# Mutational analysis of a minibinder against a Bacillus LXG domain-containing protein

The target is an LXG domain-containing protein from Bacillus, and the sequence used may represent a single domain.

Target sequence: MKILDAPSLLSAVEQRSKVYQELRDEMQHVKKSIKKSVSGLGNEFTGKGADNIKAFYEDLALFTQTLILTLSICKKSVFRWGKKESLMMNR

Starting binder, 63 residues in three helices: MERFMRRLLPKLKSLPAGIGNAVAANKKALREARKIESETDDPIEKILVRSFISRVENFLSNN

Here is the predicted structure of the unmutated complex.
Amino acid sequence: MKILDAPSLLSAVEQRSKVYQELRDEMQHVKKSIKKSVSGLGNEFTGKGADNIKAFYEDLALFTQTLILTLSICKKSVFRWGKKESLMMNR
Amino acid sequence: MERFMRRLLPKLKSLPAGIGNAVAANKKALREARKIESETDDPIEKILVRSFISRVENFLSNN
């Protein structure tokens, strides 16, 4: 997209920020589902193989939390950059 | 970043039915993640996918 004016830039920035917000919401659901699956494992799911699976899914939930934070940073950065650029264009 | 987050990760949120099913699902996920890594032009997605690949490879090497 070629950005020629402040309203067009703000619209593109808002659309990209909305994509980051949607991805963040999806990752929240993934994290919750992983945690629910792990908590639903009973005490009868035991042994070294079971422990490895539990540890892996717990790590995957932590990794998903990292993605959520990354997307939050990306969303804030896009808004700050777009607001700065649109103000420069108006001035 | 959409391929990794919207298409790959949600497939792994299900409770494993057993060790064999968890291994099979993660082997499939590893193949798809390696394809995304090779095809993506997004440096953020590439870093995140590489981190995911490393975690899955470690899990598979232990099982």

The target site is helical, with nonpolar residues such as L23, M27, I53, F56, L60, F63 and L67 alongside the acidic E26 and D59. All structures are predicted and all binding outcomes are inferred from them, with nothing measured. Each variant is made from, and compared with, the best design so far, called the incumbent. Mutations always refer to the binder.

## 1. I19E

The loop mutation I19E lowers predicted affinity. Glutamate lies against target G49 and I53 just as isoleucine does, so the likely cost is placing a charge on a nonpolar patch. The starting design remains the incumbent.

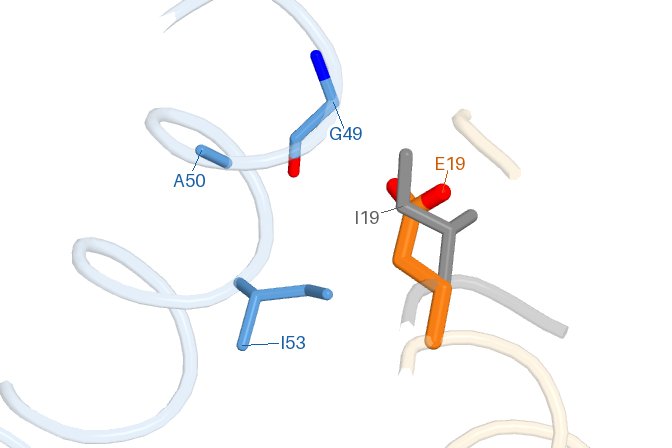
I19E beside target G49, A50 and I53, with the old side chain gray, the new one orange and target residues blue. These views use one predicted model apiece and draw its polar contacts as dashes; the text goes by what most predictions agree on, which may be fewer bonds.

## 2. R6Y, L9W and L15S

With R6Y, L9W and L15S in helix 1, predicted affinity falls. In the incumbent, R6 forms salt bridges with target E22 and E26, L9 meets target M27, and L15 meets target S37 and L41. The variant cannot be placed reliably. Lost charge pairing, added bulk and reduced nonpolar contact could each contribute.

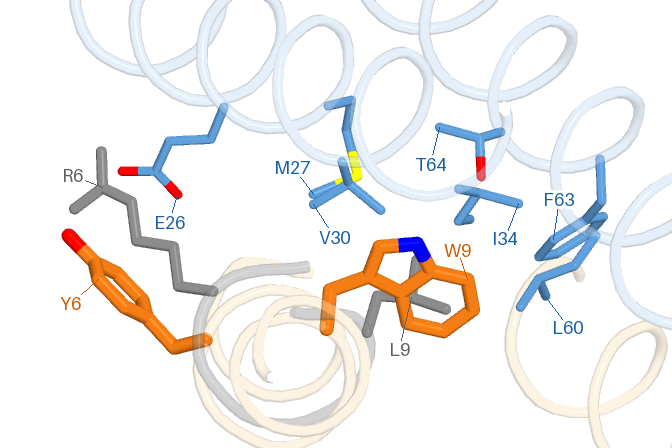
R6Y and L9W overlaid on the incumbent's pose, with target E26, M27, V30, I34, L60, F63 and T64.

## 3. L12A

Shortening a helix 1 side chain through L12A reduces predicted affinity. The leucine rests against target L60, whereas the alanine variant has no dependable binding geometry. A methyl group is probably too short to maintain this hydrophobic contact.

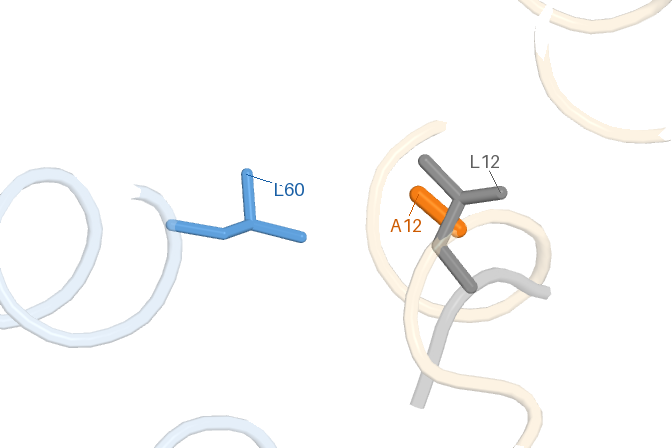
L12A beside target L60.

## 4. L15V, A22E and F59E

Combining L15V, A22E and F59E makes predicted affinity fall sharply. Originally, L15 touches target S37 and L41, A22 in helix 2 touches target I53, and F59 in helix 3 covers target I53 and F56. The new arrangement is uncertain. Carboxylates around target I53 are a plausible liability, although no mutation is isolated.

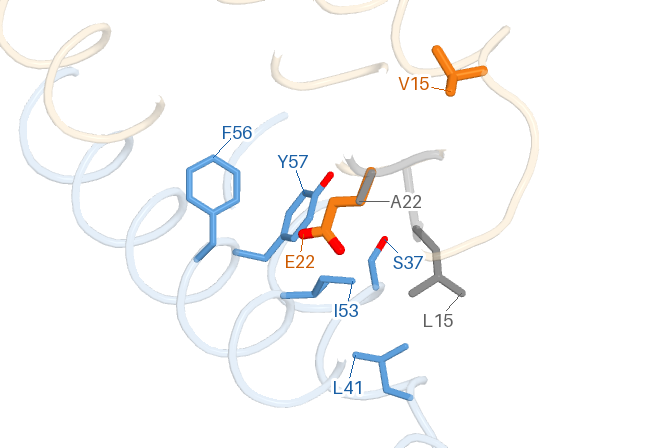
L15V and A22E overlaid on the incumbent's pose, with target S37, L41, I53, F56 and Y57.

## 5. A22N, F52I and V56A

A22N, F52I and V56A together bring a large fall in predicted affinity. The incumbent sets A22 against target I53 and, from helix 3, F52 against target L60 and F63 and V56 against target F56. Altering these nonpolar contacts together may spoil the fit, but the model is too uncertain to show how.

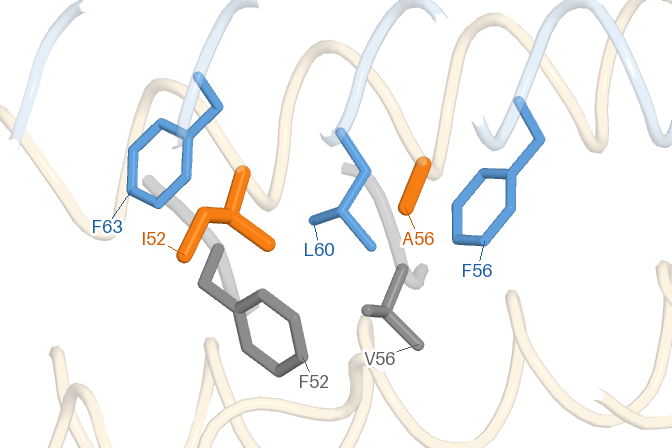
F52I and V56A with target F56, L60 and F63.

## 6. R6H, L15H and G18D

The helix 1 mutations R6H, L15H and G18D lower predicted affinity. No reliable placement emerges. Mostly neutral histidine would poorly replace R6 in salt bridges to target E22 and E26, and is more polar than L15 beside target L41. G18D adds charge where glycine only grazes target I53. Any of these may matter.

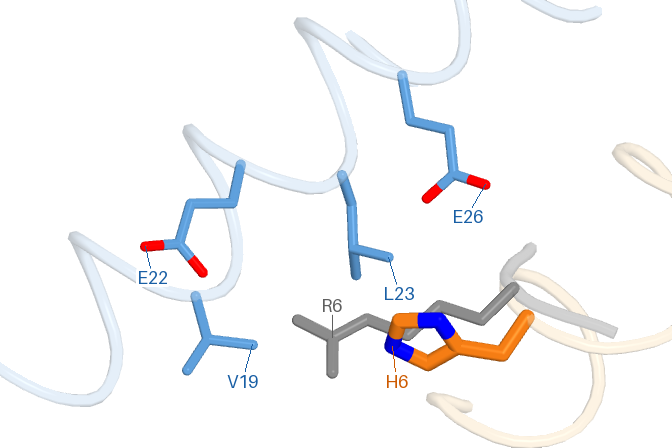
R6H with target V19, E22, L23 and E26.

## 7. I19L

I19L leaves predicted affinity essentially unchanged. In the loop, leucine keeps the contact with target I53 but loses target G49, while binder N63 gains a hydrogen bond to target N52. Compared with I19E, this suggests that nonpolar character matters more here than branching. The mutation is not carried forward.

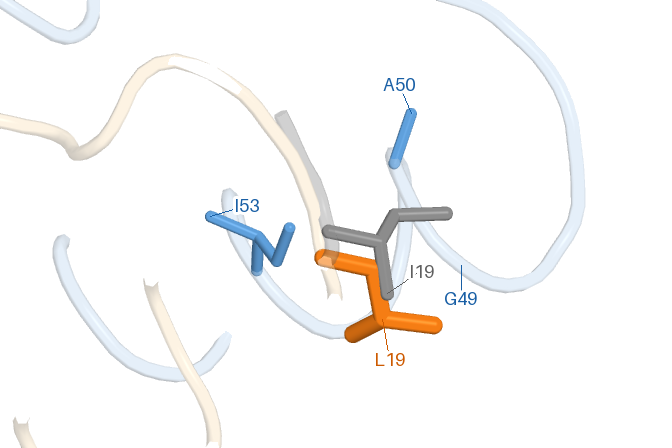
I19L with target G49, A50 and I53.

## 8. R55Y

With R55Y in helix 3, predicted affinity drops steeply. Arginine forms a salt bridge with target D59 and lies against target F63, serving an acidic and an aromatic neighbour at once. Tyrosine lacks the positive charge, which probably explains the loss, though its own contacts are unresolved.

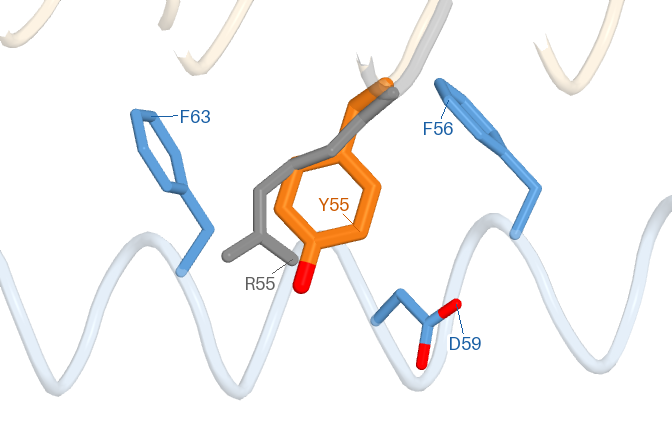
R55Y with target F56, D59 and F63.

## 9. L9F, R55A and F59I

L9F, R55A and F59I jointly cause a large drop in predicted affinity. They alter the residues facing target M27, the target D59/F63 pair and the target I53/F56 pair, respectively, and leave the binding mode undefined. Losing the salt bridge is a reasonable suspect given R55Y, but the other mutations may contribute.

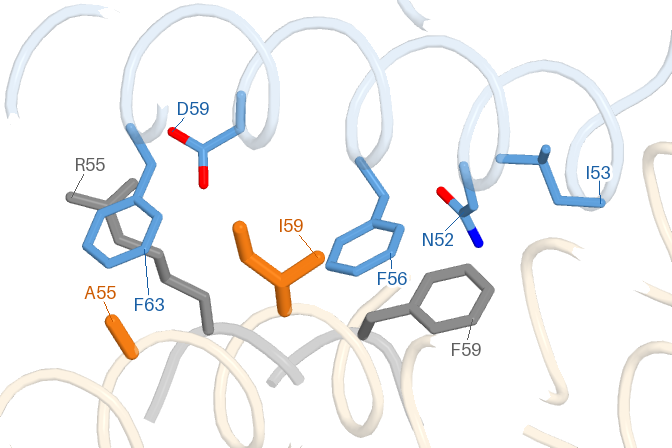
F59I and R55A overlaid on the incumbent's pose, with target N52, I53, F56, D59 and F63.

## 10. F52D

F52D in helix 3 sends predicted affinity sharply down. Phenylalanine sits against target L60 and F63, whereas the aspartate variant cannot be positioned with confidence. Burying a short, charged side chain there would probably strip away its water without supplying a polar partner.

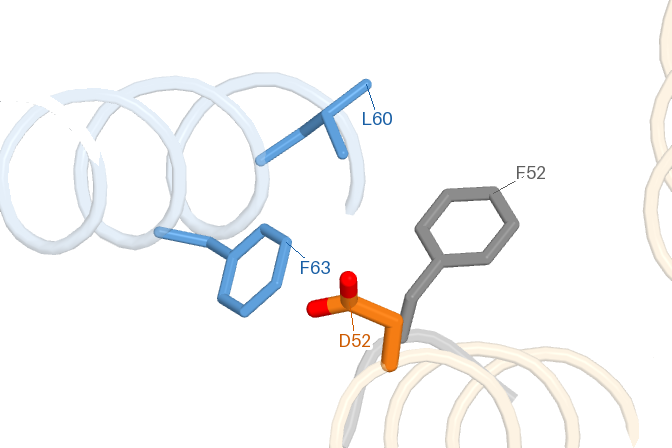
F52D overlaid on the incumbent's pose, with target L60 and F63.

## 11. F4Y, R6K and K13L

When helix 1 carries F4Y, R6K and K13L, predicted affinity falls. In the incumbent, F4 contacts target F63 and L67, R6 pairs with target E22 and E26, and K13 touches target S33 and makes a backbone hydrogen bond with target S37. Position 6 stays positive, but without a trustworthy model the cause remains open.

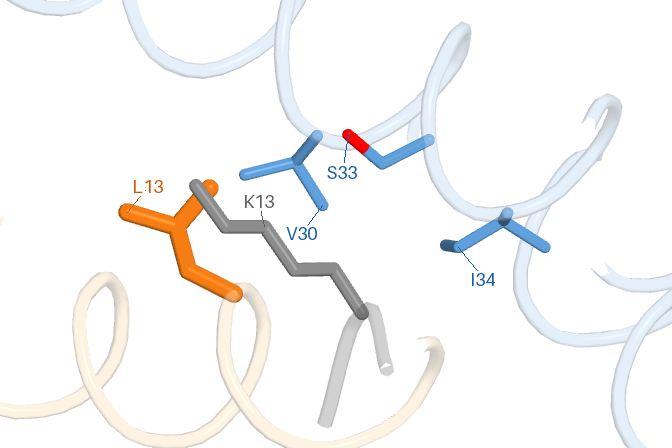
K13L with target V30, S33 and I34.

## 12. F52L

F52L in helix 3 raises predicted affinity. Leucine keeps the contact with target F63 but gives up target L60, and the binder shifts. Binder M1 now reaches target T70 and C74, and M5 exchanges target M27 for T70. Binder F4 leaves target F63, and R6 loses its salt bridge to target E22.

A smaller side chain that is still nonpolar may let the helices settle more favorably. The earlier F52I came with other mutations, so it does not establish whether isoleucine could do likewise. The F52L variant becomes the incumbent.

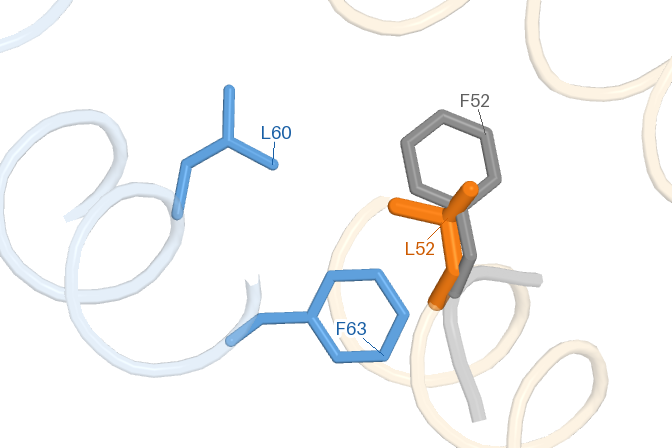
F52L with target L60 and F63.

## 13. M5W, I19S and N63M

Adding M5W, I19S and N63M lowers predicted affinity greatly. In the incumbent, M5 of helix 1 nestles among target L23, L67, T70 and L71. Loop residue I19 meets target S37, L41, I53 and Y57, while terminal N63 only brushes target G49 and N52. Tryptophan may be too bulky and serine too small and polar, though the variant's geometry is uncertain.

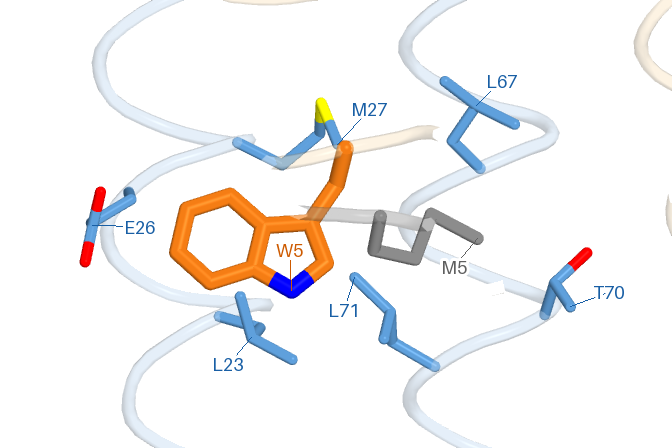
M5W overlaid on the incumbent's pose, with target L23, E26, M27, L67, T70 and L71.

## 14. L48E

The helix 3 mutation L48E produces a steep fall in predicted affinity. Leucine leans on target L67, and no convincing complex is obtained with glutamate. A charge beside this nonpolar surface is the likely problem.

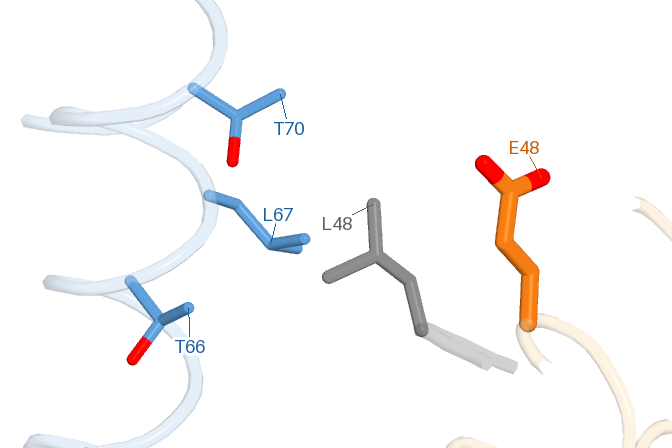
L48E overlaid on the incumbent's pose, with target T66, L67 and T70.

## 15. P16L, R34K and S61A

With P16L, R34K and S61A, predicted affinity rises sharply. In helix 1, L16 contacts target S33 and I34, as proline does. Binder positions 34 in helix 2 and 61 in helix 3 make no persistent target contact before or after. Elsewhere, binder L15 gains target F56 and A22 regains target I53.

Replacing proline restores a backbone amide hydrogen and supplies a larger nonpolar side chain, which may improve the local fit. Alanine may also stabilize helix 3. These effects cannot be separated, and all three mutations pass into the new incumbent.

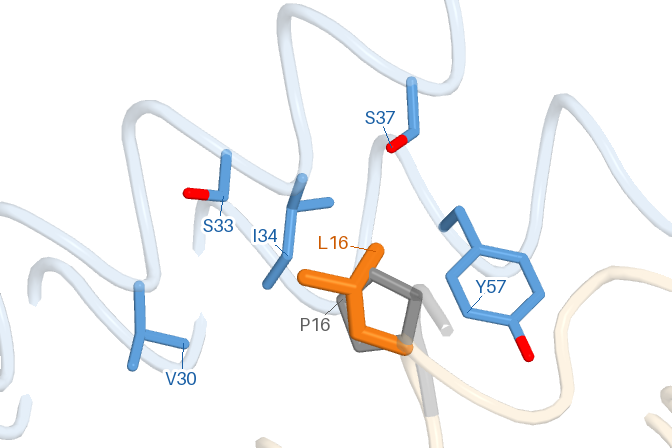
P16L with target V30, S33, I34, S37 and Y57.

## 16. E2W, R55F and V56I

E2W, R55F and V56I together cut predicted affinity severely. Beforehand, E2 in helix 1 touches target V19, and V56 touches target F56. Binder R55 lies against target F63 and holds target D59 through a salt bridge and a hydrogen bond to its backbone. Phenylalanine can supply neither polar interaction, a plausible cause, although the variant's placement is unreliable and the other mutations may contribute.

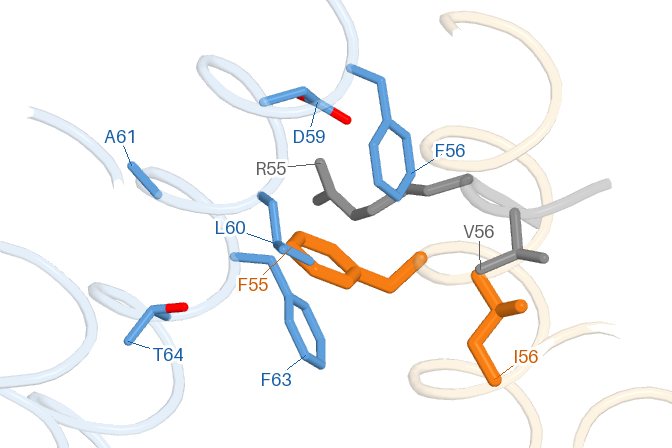
R55F and V56I overlaid on the incumbent's pose, with target F56, D59, L60, A61, F63 and T64.

## 17. A22E, N26M and F59Y

For A22E, N26M and F59Y, predicted affinity falls by a wide margin. In helix 2, binder E22 loses alanine's contact with target I53, while M26 stays on target F56. Binder Y59 retains target I53 and F56 but not N52.

Binder L16 gains target Y57 and I19 gains target F56, but L15 loses both target F56 and its backbone hydrogen bond with target Y57. Added charge and bulk may disturb this closely fitted region.

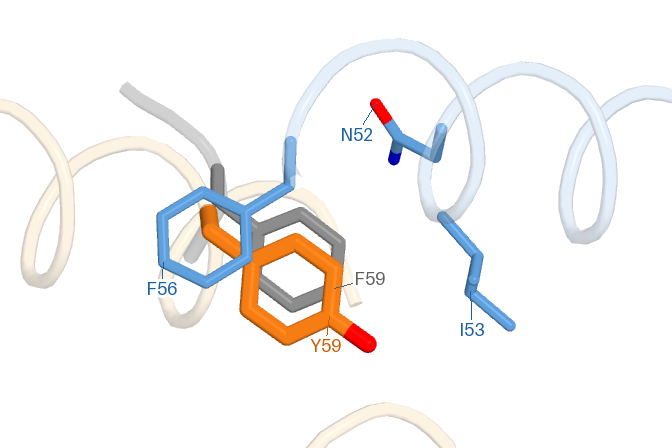
F59Y with target N52, I53 and F56.

## 18. L48A

After L48A in helix 3, predicted affinity holds about level. Alanine only skims target F63 and L67, where leucine rests against L67. That contact appears dispensable, suggesting that L48E suffers from its charge more than from the missing leucine. The incumbent is retained.

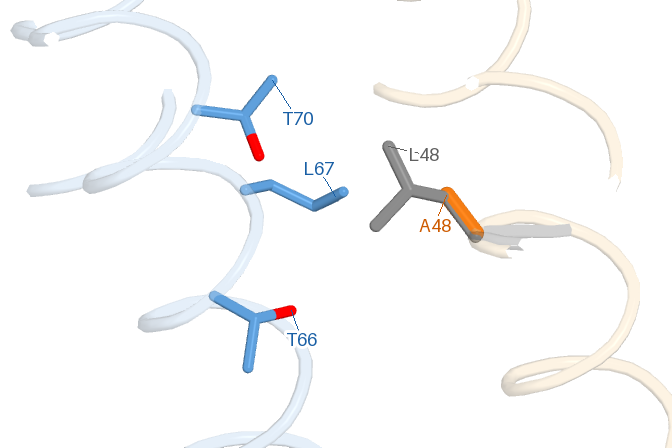
L48A with target T66, L67 and T70.

## Final design and target preferences

The best design is variant 15, which carries P16L, R34K, F52L and S61A. Its modelled interface is confident, and its predicted affinity is far above that of the starting design.

Final sequence: MERFMRRLLPKLKSLLAGIGNAVAANKKALREAKKIESETDDPIEKILVRSLISRVENFLANN

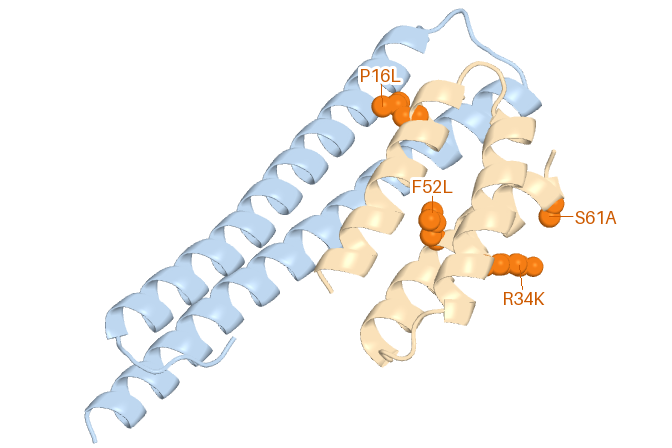
The final complex, with the target pale blue, the binder pale orange and side chains that differ from the start as orange spheres.

The predictions favor a long nonpolar face with charged partners for the target's acidic residues. On helix 1, binder M5, L8, L9 and L12 cover target L23, M27, L60, F63 and L67, while K13 pairs with target E26. Binder L15, L16 and I19 extend this face to target I34, L41, F56 and Y57. Position 12 prefers leucine to alanine, and position 19 accepts isoleucine or leucine in the starting design. Leucine at 16 is favored in combination with K34 and A61.

On helix 3, the predictions favor leucine over phenylalanine at 52, and arginine at 55 to engage target D59 and F63. Position 48 tolerates leucine or alanine. Around target I53 and F56, they support keeping the binder's small A22, nonpolar V56 and aromatic F59, although that evidence comes only from combined mutations.

The clearest things to avoid, by these predictions, are replacing R55, shortening L12 and placing acidic side chains against the nonpolar surface at binder positions 19, 48 and 52, and probably also at 22 and 59.